# Mutating a minibinder against the deacetylase PdaC

A tryptophan on a short helix marks this site on PdaC, a peptidoglycan-N-acetylmuramic acid deacetylase from Bacillales. The binder, a helical protein of 93 residues, meets both this tryptophan and the target's long, largely hydrophobic N-terminal helix. All structures and effects here come from prediction, and no binding has been measured.

Target sequence: MKKWLALATLPLAYTVGATLYARIKKPSRITRSLASPNTVYLTFDDGPNPYYTPQLLDLLKRYDAKATFFVVGELAQKYPHLLRRMHKEGHAIGIHHYAHKSAWQLTPHQLQQQIEQTRRIIYAITGVRTHLYRPPWGHFNAATMHIAKHDYVVLWSHIFKDWKATHNNLHLLKHPIADGSILLLHDNGDTKGADSTAPSVMLKALEGFLATATQQFLALPGEDNEC

Starting binder: SFFDEIAKDLSDDEKDELKEAAEEYQELMRKGELSSDYGSADDDKGVLYYILGLLALAQLDPDMKKEIKRLFAEFKKKNPNATLKDFVKWLLQ

Structure prediction before any mutation:
Amino acid sequence: MKKWLALATLPLAYTVGATLYARIKKPSRITRSLASPNTVYLTFDDGPNPYYTPQLLDLLKRYDAKATFFVVGELAQKYPHLLRRMHKEGHAIGIHHYAHKSAWQLTPHQLQQQIEQTRRIIYAITGVRTHLYRPPWGHFNAATMHIAKHDYVVLWSHIFKDWKATHNNLHLLKHPIADGSILLLHDNGDTKGADSTAPSVMLKALEGFLATATQQFLALPGEDNEC
Amino acid sequence: SFFDEIAKDLSDDEKDELKEAAEEYQELMRKGELSSDYGSADDDKGVLYYILGLLALAQLDPDMKKEIKRLFAEFKKKNPNATLKDFVKWLLQ
């Protein structure tokens, strides 16, 4: 048994081990919630999407809700008008790599490029330097914490499996939700393992959630204003 | 050994699953193939890869080994019937 483990030790440590290491030794480097009274933080990964992201922005505007969008850099380049709208309408924008690739597939240099290229793209479009970072799938490699040492690494307190149109947990998107919670949702279904139409189901559940809310919805504080 | 100490809660079938998962993981890395499913706490296969990750950390870093042992003992005190799979799921939350 130890022989077969020894052969896999370095690859495992770089990937699944690094992901666990951050949670065990560096929990203060990871943001899963904030101490914010009467506040819930909506966050959306994998966008922008030219069909669903505008519908989401319209919905958020109707309820005077602000959110945080962790965008894929190549999609941000393709749909810069959606990032300009996010910024103009008071939302925060964070980094979700340049391509939607796991840090487990990336060398340290490649990971750095994924993050910095996307940061520069967001800045070129909006004039804002973001320090908000969410790694795809919540995957860390051994270089993640060093490369992101000046970033807020944001995970979540609530997940709803909303990348699936069916067999999701969107029935749990209802009140009460604890103050300061960070909710993970997705405005794009065109990623590996997701259903392309899943955001339509998420938008319906989100409208019900917003319509009955007694808490405010704010964008995450993301240094664009402070670092 | 550290593996033998924490593996006491694993059946022979579960130990075989870990060996197979380790061999599969090496093959995926050799091929340059990555599965996004490895990040899900709800996926039994993903949980096995994370158990292997704990073992790898303990093997490389004596301070991590001590911390993992302390956390597991603490978790078991509060959850006497909890398995190693339950512990890994708790760490990933």

Each variant is built on and compared with the baseline, the best-ranked design at that point.

## Variant 1

With Tyr50 to His and Ile68 to Met, the binder is predicted to bind far more weakly. Tyr50, on binder helix 3, rests against target Val16, Thr19, Leu20 and Trp104. Histidine loses Thr19, and its smaller, more polar ring may suit this greasy patch less well. Met68 gives up the isoleucine's marginal contact with target Ile24, so either mutation could contribute.

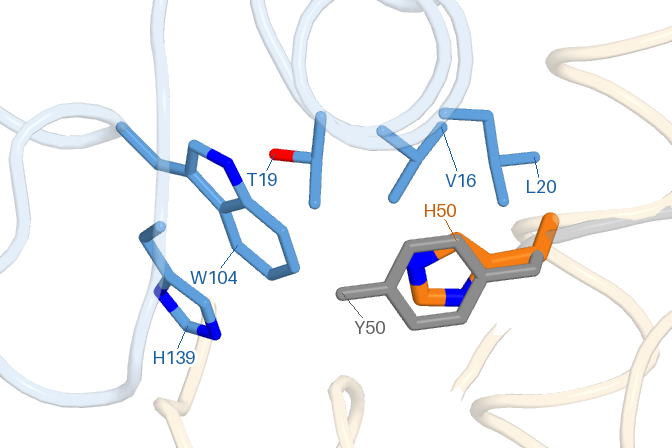
Tyr50 to His beside target Val16, Thr19, Leu20 and Trp104, with the old side chain gray, the new one orange and target residues blue. The close-ups each come from a single predicted structure, whose polar contacts are dashed; the text follows the consensus of the predictions, so the two can differ.

## Variant 2

Tyr25 to Lys with Tyr49 to Phe ranks worse. On binder helix 2, Tyr25 covers target Pro11 and Leu12 and hydrogen-bonds to Thr15. Lysine only skims this surface, and losing both ring and bond is the likelier cause. Position 49 is peripheral, grazing target Val16 with either side chain.

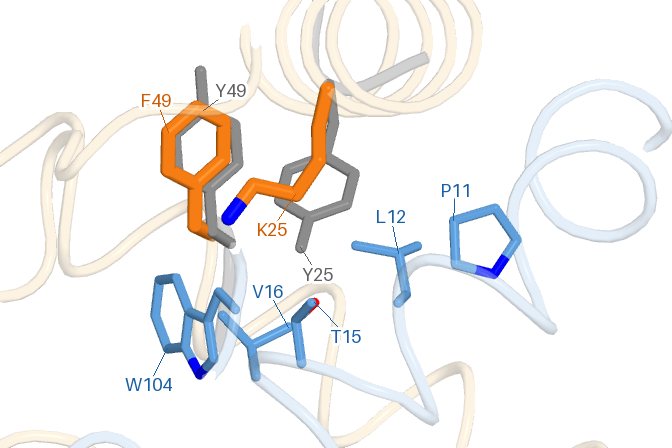
Tyr25 to Lys and Tyr49 to Phe near target Pro11, Leu12, Thr15 and Val16.

## Variant 3

Ala22 to Tyr and Tyr50 to Phe weaken predicted binding. Phe50 keeps the tyrosine's partners, and Tyr22 extends from target Trp4 to Ala8 and Leu12. Nearby, however, binder Gln26 loses its hydrogen bond to the target's Leu7 backbone, and binder Met29 leaves target Pro11. The bulky new ring may displace helix 2, though a cost from removing the Tyr50 hydroxyl cannot be excluded.

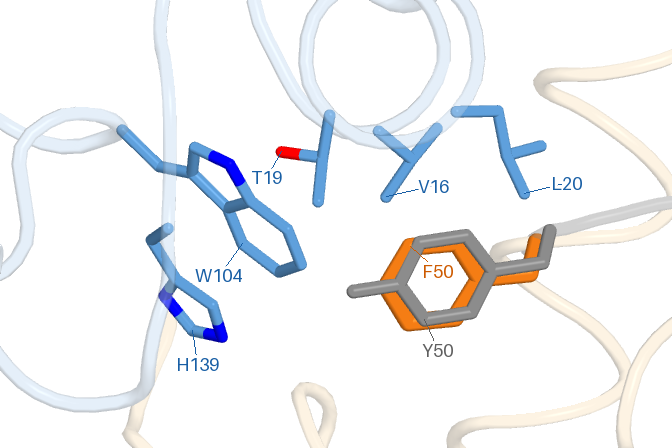
Tyr50 to Phe with target Val16, Thr19, Leu20 and Trp104.

## Variant 4

The pair Tyr50 to Ile and Leu57 to Ile ranks below the baseline. Ile57, on helix 3, still meets target Gly17 and Tyr21, but Ile50 retains only target Leu20. A short, branched side chain appears unable to span the gap from the target's N-terminal helix to its Trp104.

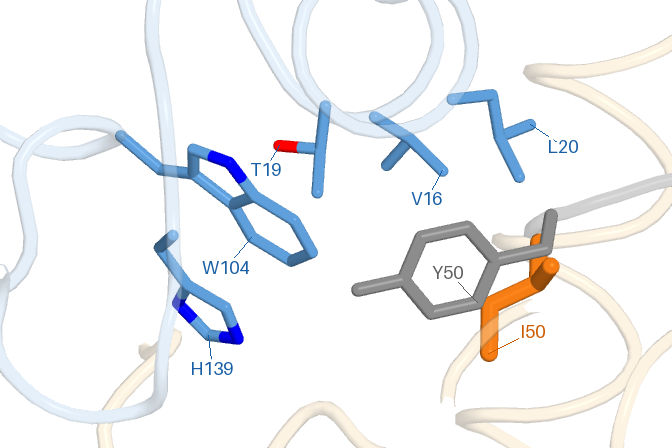
Tyr50 to Ile among target Val16, Thr19, Leu20 and Trp104.

## Variant 5

Leu57 to Tyr plus Leu60 to Trp ranks far worse. Tyr57 keeps target Gly17 and Tyr21 and adds a hydrogen bond to the Ala13 backbone. Trp60, though, merely brushes target Thr9, where leucine sat against Thr9 and Leu10, and binder Ala56 also loses Thr9. Two large rings may hold the closely fitted helices apart.

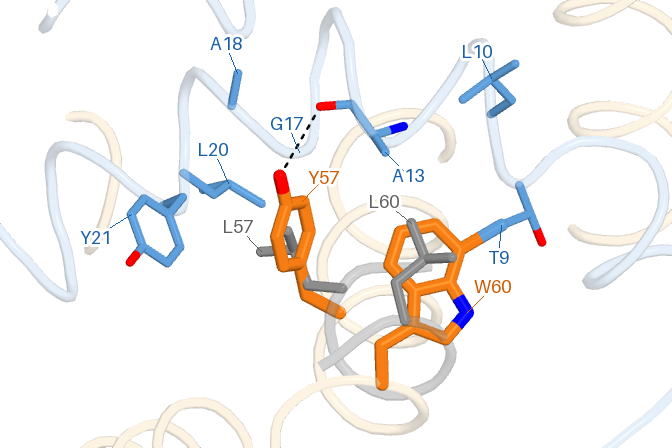
Leu57 to Tyr and Leu60 to Trp along target Thr9, Leu10, Ala13, Gly17 and Tyr21.

## Variant 6

Predicted binding is weaker with Leu18 to Met and Leu54 to Ile. Position 18 only grazes target Trp4, before and after. Leu54, on helix 3, lies against target Leu20, which isoleucine scarcely reaches, perhaps because it branches closer to the backbone. Binder Gln26 also loses its bond to target Leu7.

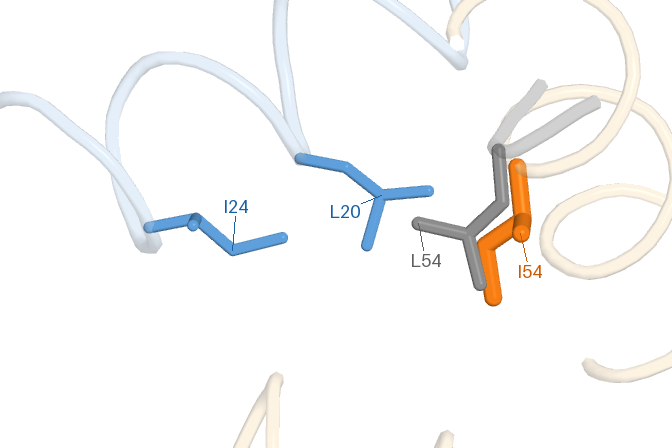
Leu54 to Ile next to target Leu20 and Ile24.

## Variant 7

Leu18 to Lys together with Gln93 to Asn ranks worse. Lys18, on helix 2, makes fuller contact with target Trp4. At the binder's C-terminus, position 93 loses its backbone hydrogen bond to target Arg32, but binder Leu92 gains one. These exchanges do not explain the decline.

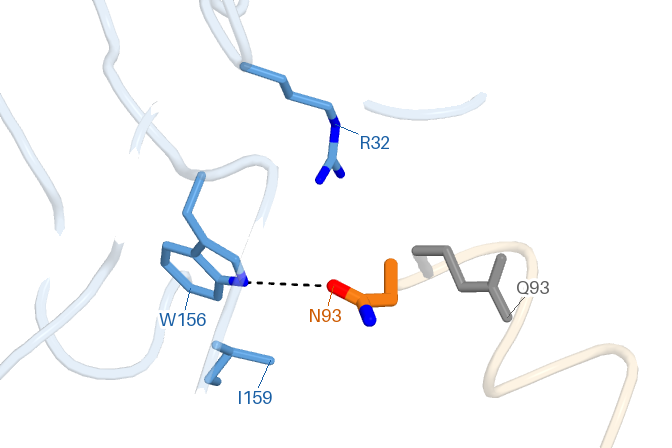
Gln93 to Asn near target Arg32, Trp156 and Ile159.

## Variant 8

A binder carrying Leu52 to Gly and Ile68 to Val is predicted to bind much more weakly. Leu52 sits against target Trp4 and Leu12, and glycine leaves only a trace of the Leu12 contact. Glycine's flexibility may also destabilize helix 3. Val68 remains marginal to target Ile24, although effects within the binder are possible.

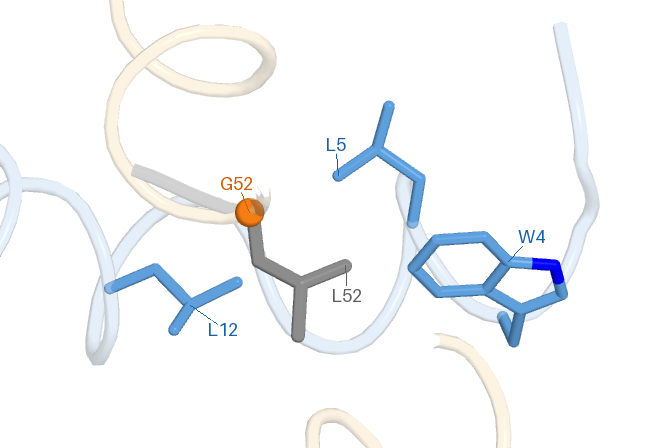
Leu52 to Gly opposite target Trp4, Leu5 and Leu12.

## Variant 9

Combining Tyr50 to Met with Leu57 to Tyr gives a far worse ranking. The prediction cannot place this binder reliably, so its contacts cannot be read. Both mutations alter the helix 3 face that normally covers the target from Val16 to Tyr21, and their effects cannot be separated.

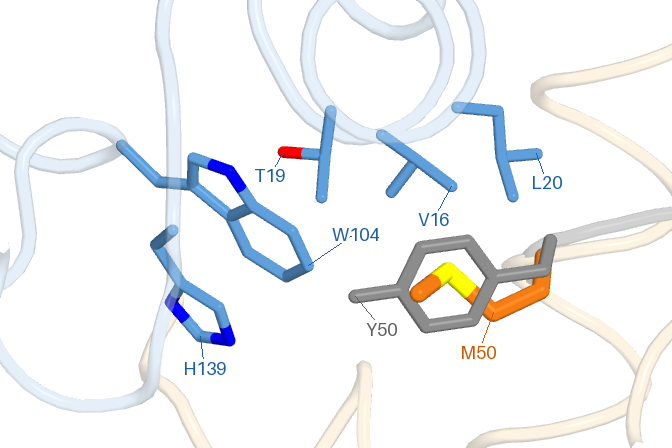
Tyr50 to Met with target Val16, Thr19, Leu20 and Trp104.

## Variant 10

Lys19 to Glu with Leu91 to Ile ranks about level with the baseline. Position 19, on helix 2, stays against target Trp4 despite the charge reversal, suggesting that the side chain's carbon stem makes the contact. Ile91, on helix 5, preserves the hydrophobic contacts with target Leu20 and Ile24.

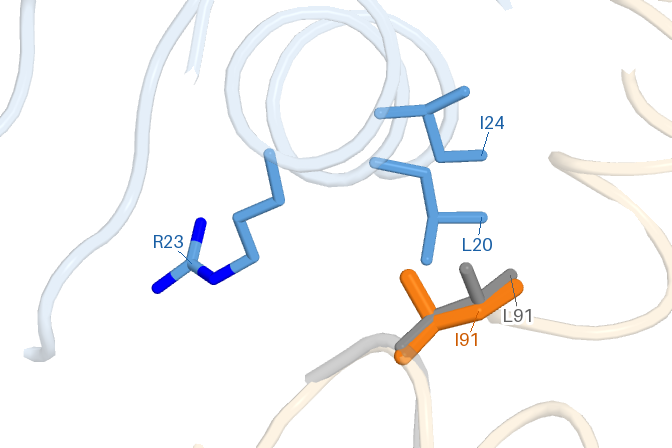
Leu91 to Ile beside target Leu20, Arg23 and Ile24.

## Variant 11

Tyr38 to Leu and Met64 to Tyr sharply weaken predicted binding. In the loop after binder helix 2, Tyr38 has no consistent partner, and leucine just brushes target Trp104. On helix 4, Tyr64 meets target Tyr21, Ile24 and Lys25, as methionine does. The contacts offer no clear reason for so large a drop.

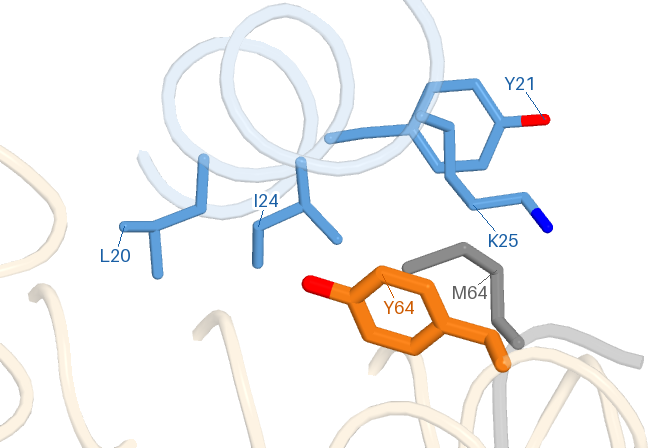
Met64 to Tyr against target Tyr21, Ile24 and Lys25.

## Variant 12

With Ser35 to Gly and Ala56 to Val, the binder is predicted to bind more tightly. On helix 3, Ala56 meets only target Thr9, whereas valine also reaches Leu5, Leu12 and Ala13, plausibly filling a hydrophobic hollow. Gly35 lies loosely near target Trp104 and Gln105, where serine had no consistent contact, and neighboring binder Ser36 trades target Trp137 for a hydrogen bond to Gln105. Either mutation may help, and both enter the new baseline.

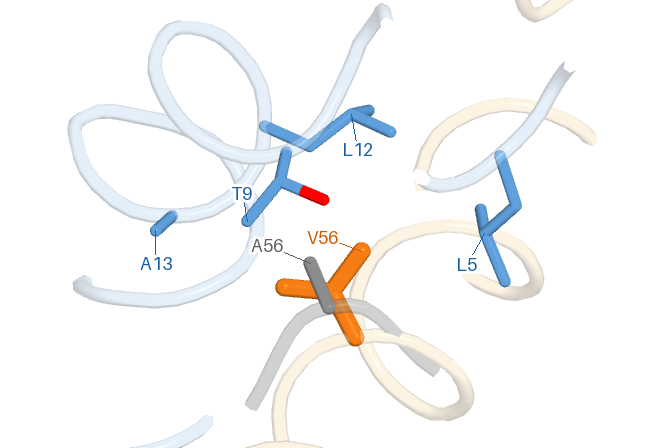
Ala56 to Val amid target Leu5, Thr9, Leu12 and Ala13.

## Variant 13

Phe3 to Tyr plus Met29 to Tyr ranks better. Position 3, on helix 1, keeps its contacts with target Lys2 and Trp4. On helix 2, Tyr29 broadens methionine's contact with target Pro11 to include Tyr14 and Thr15, which makes it the likelier contributor. In the adjoining binder loop, the Gly32 backbone now hydrogen-bonds to target Gln105, while Tyr38 bonds to target Asp46 and meets His100. Both mutations are carried forward.

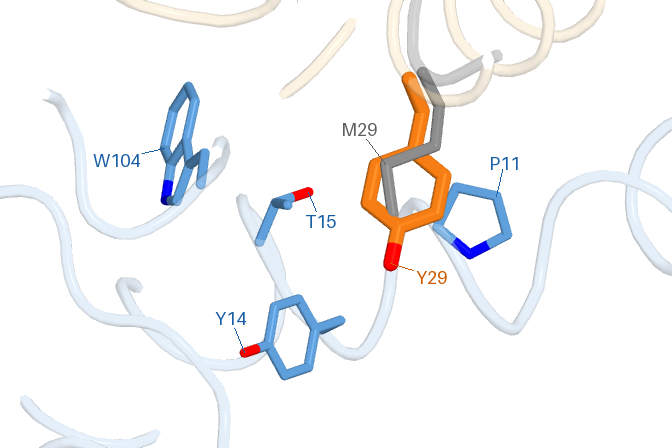
Met29 to Tyr over target Pro11, Tyr14 and Thr15.

## Variant 14

Asp37 to Glu with Asp63 to Glu leaves predicted binding essentially unchanged. In the loop, Glu37 drops aspartate's contact with target Lys192 and grazes Trp137, while position 63, on helix 4, stays clear of the target. Binder Ser36 and Tyr38 lose hydrogen bonds to target Gln105 and His186 respectively, apparently at little cost. The baseline stands.

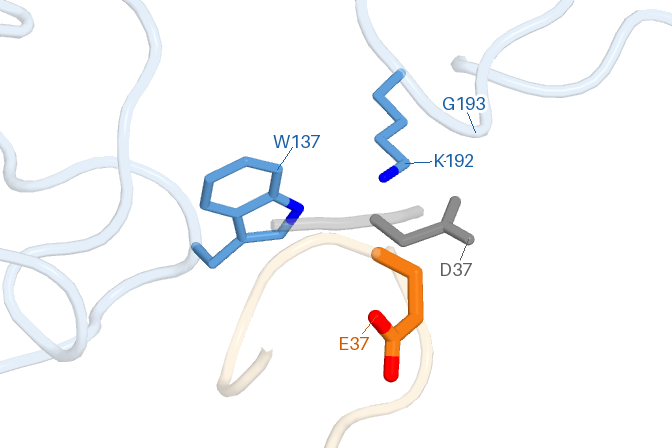
Asp37 to Glu near target Trp137, Lys192 and Gly193.

## Variant 15

Ser40 to Asp and Asp63 to Glu make little difference to the ranking. Asp40 brings a previously unengaged loop position just within reach of target Lys161 and Trp163, and Glu63 again has no partner. Binder Asp42 gains a salt bridge to target Lys161, perhaps offset by loop contacts lost at target His100, Gln105 and Lys192. Neither mutation is kept.

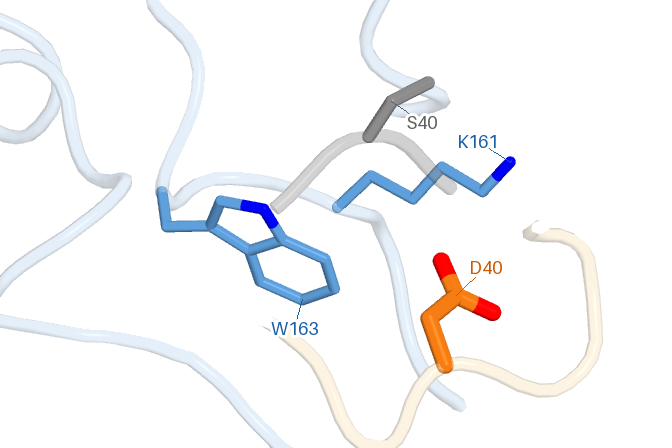
Ser40 to Asp near target Lys161 and Trp163, with the old binder overlaid on the new pose.

## Variant 16

Tyr50 to Arg paired with Leu57 to Tyr is predicted to bind far more weakly. Arg50 loses target Thr19 and Trp104 and only skims Val16 and Leu20, a poor setting for a charge. Tyr57 keeps target Tyr21 but loses Gly17 and Leu20. Binder Tyr29 also leaves target Tyr14 and Thr15, suggesting that the disturbance spreads to helix 2.

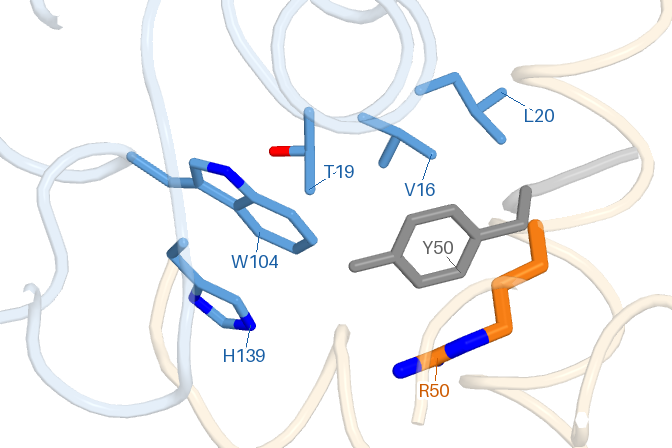
Tyr50 to Arg facing target Val16, Thr19, Leu20 and Trp104.

## Variant 17

Ser36 to Gly with Asp63 to Glu ranks about the same as the baseline. Glycine gives up serine's hydrogen bond to target Gln105 and sits loosely near Trp137, while Glu63 grazes target Lys25. Binder Gly32 and Tyr38 also lose their bonds to target Gln105 and Asp46 respectively, so these polar loop contacts seem individually dispensable. The baseline is retained.

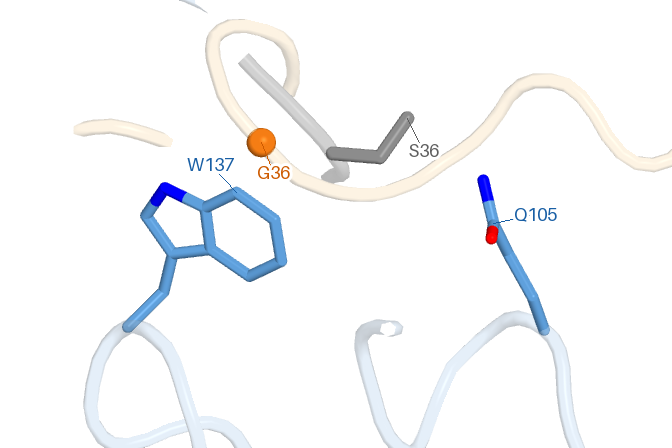
Ser36 to Gly beside target Gln105 and Trp137.

## The final design and what the target favors

The best design is variant 13, which carries Phe3 to Tyr, Met29 to Tyr, Ser35 to Gly and Ala56 to Val. It ranks far better than the start, and its interface is predicted with confidence.

Final binder: SFYDEIAKDLSDDEKDELKEAAEEYQELYRKGELGSDYGSADDDKGVLYYILGLLVLAQLDPDMKKEIKRLFAEFKKKNPNATLKDFVKWLLQ

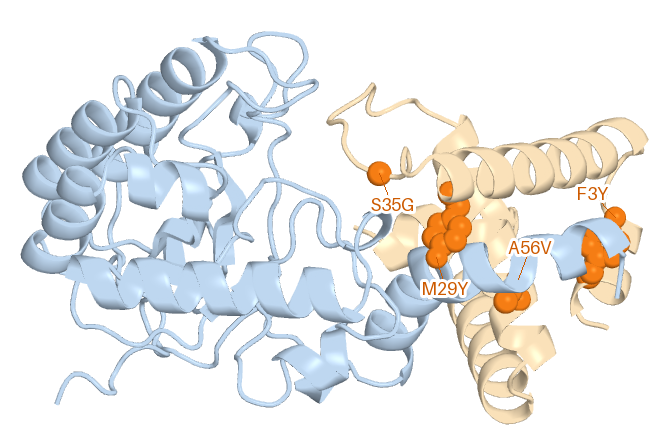
The whole final complex, with the target pale blue, the binder pale orange and side chains that differ from the start as orange spheres.

The predictions favor close hydrophobic coverage of the target's N-terminal helix, though every mutation is tested in a pair, so single-position preferences are inferences. On binder helix 3, they favor Tyr50 bridging target Val16, Thr19 and Leu20 to Trp104, a compact valine at 56, and leucines at 52, 54, 57 and 60. On helix 2, they favor aromatic rings at 25 and 29 over the target's Pro11 to Thr15 stretch, with Tyr25 hydrogen-bonding to Thr15. Binder Met64 and Leu91 cover target Ile24, and isoleucine appears acceptable at 91.

The binder loop, with glycine at 35, places Tyr38 among target Asp46, His100, Trp137 and His186. Modest changes at binder positions 36, 37, 40 and 63 bring neither predicted gain nor loss.

The predictions argue against replacing binder Tyr50, since every variant that does so ranks worse, and against Tyr57, which appears only in variants that rank far worse. They also disfavor extra bulk at 22 or 60, lysine at 25 and glycine at 52, where a fitted side chain gives way to one that probably crowds the target helix or leaves it uncovered.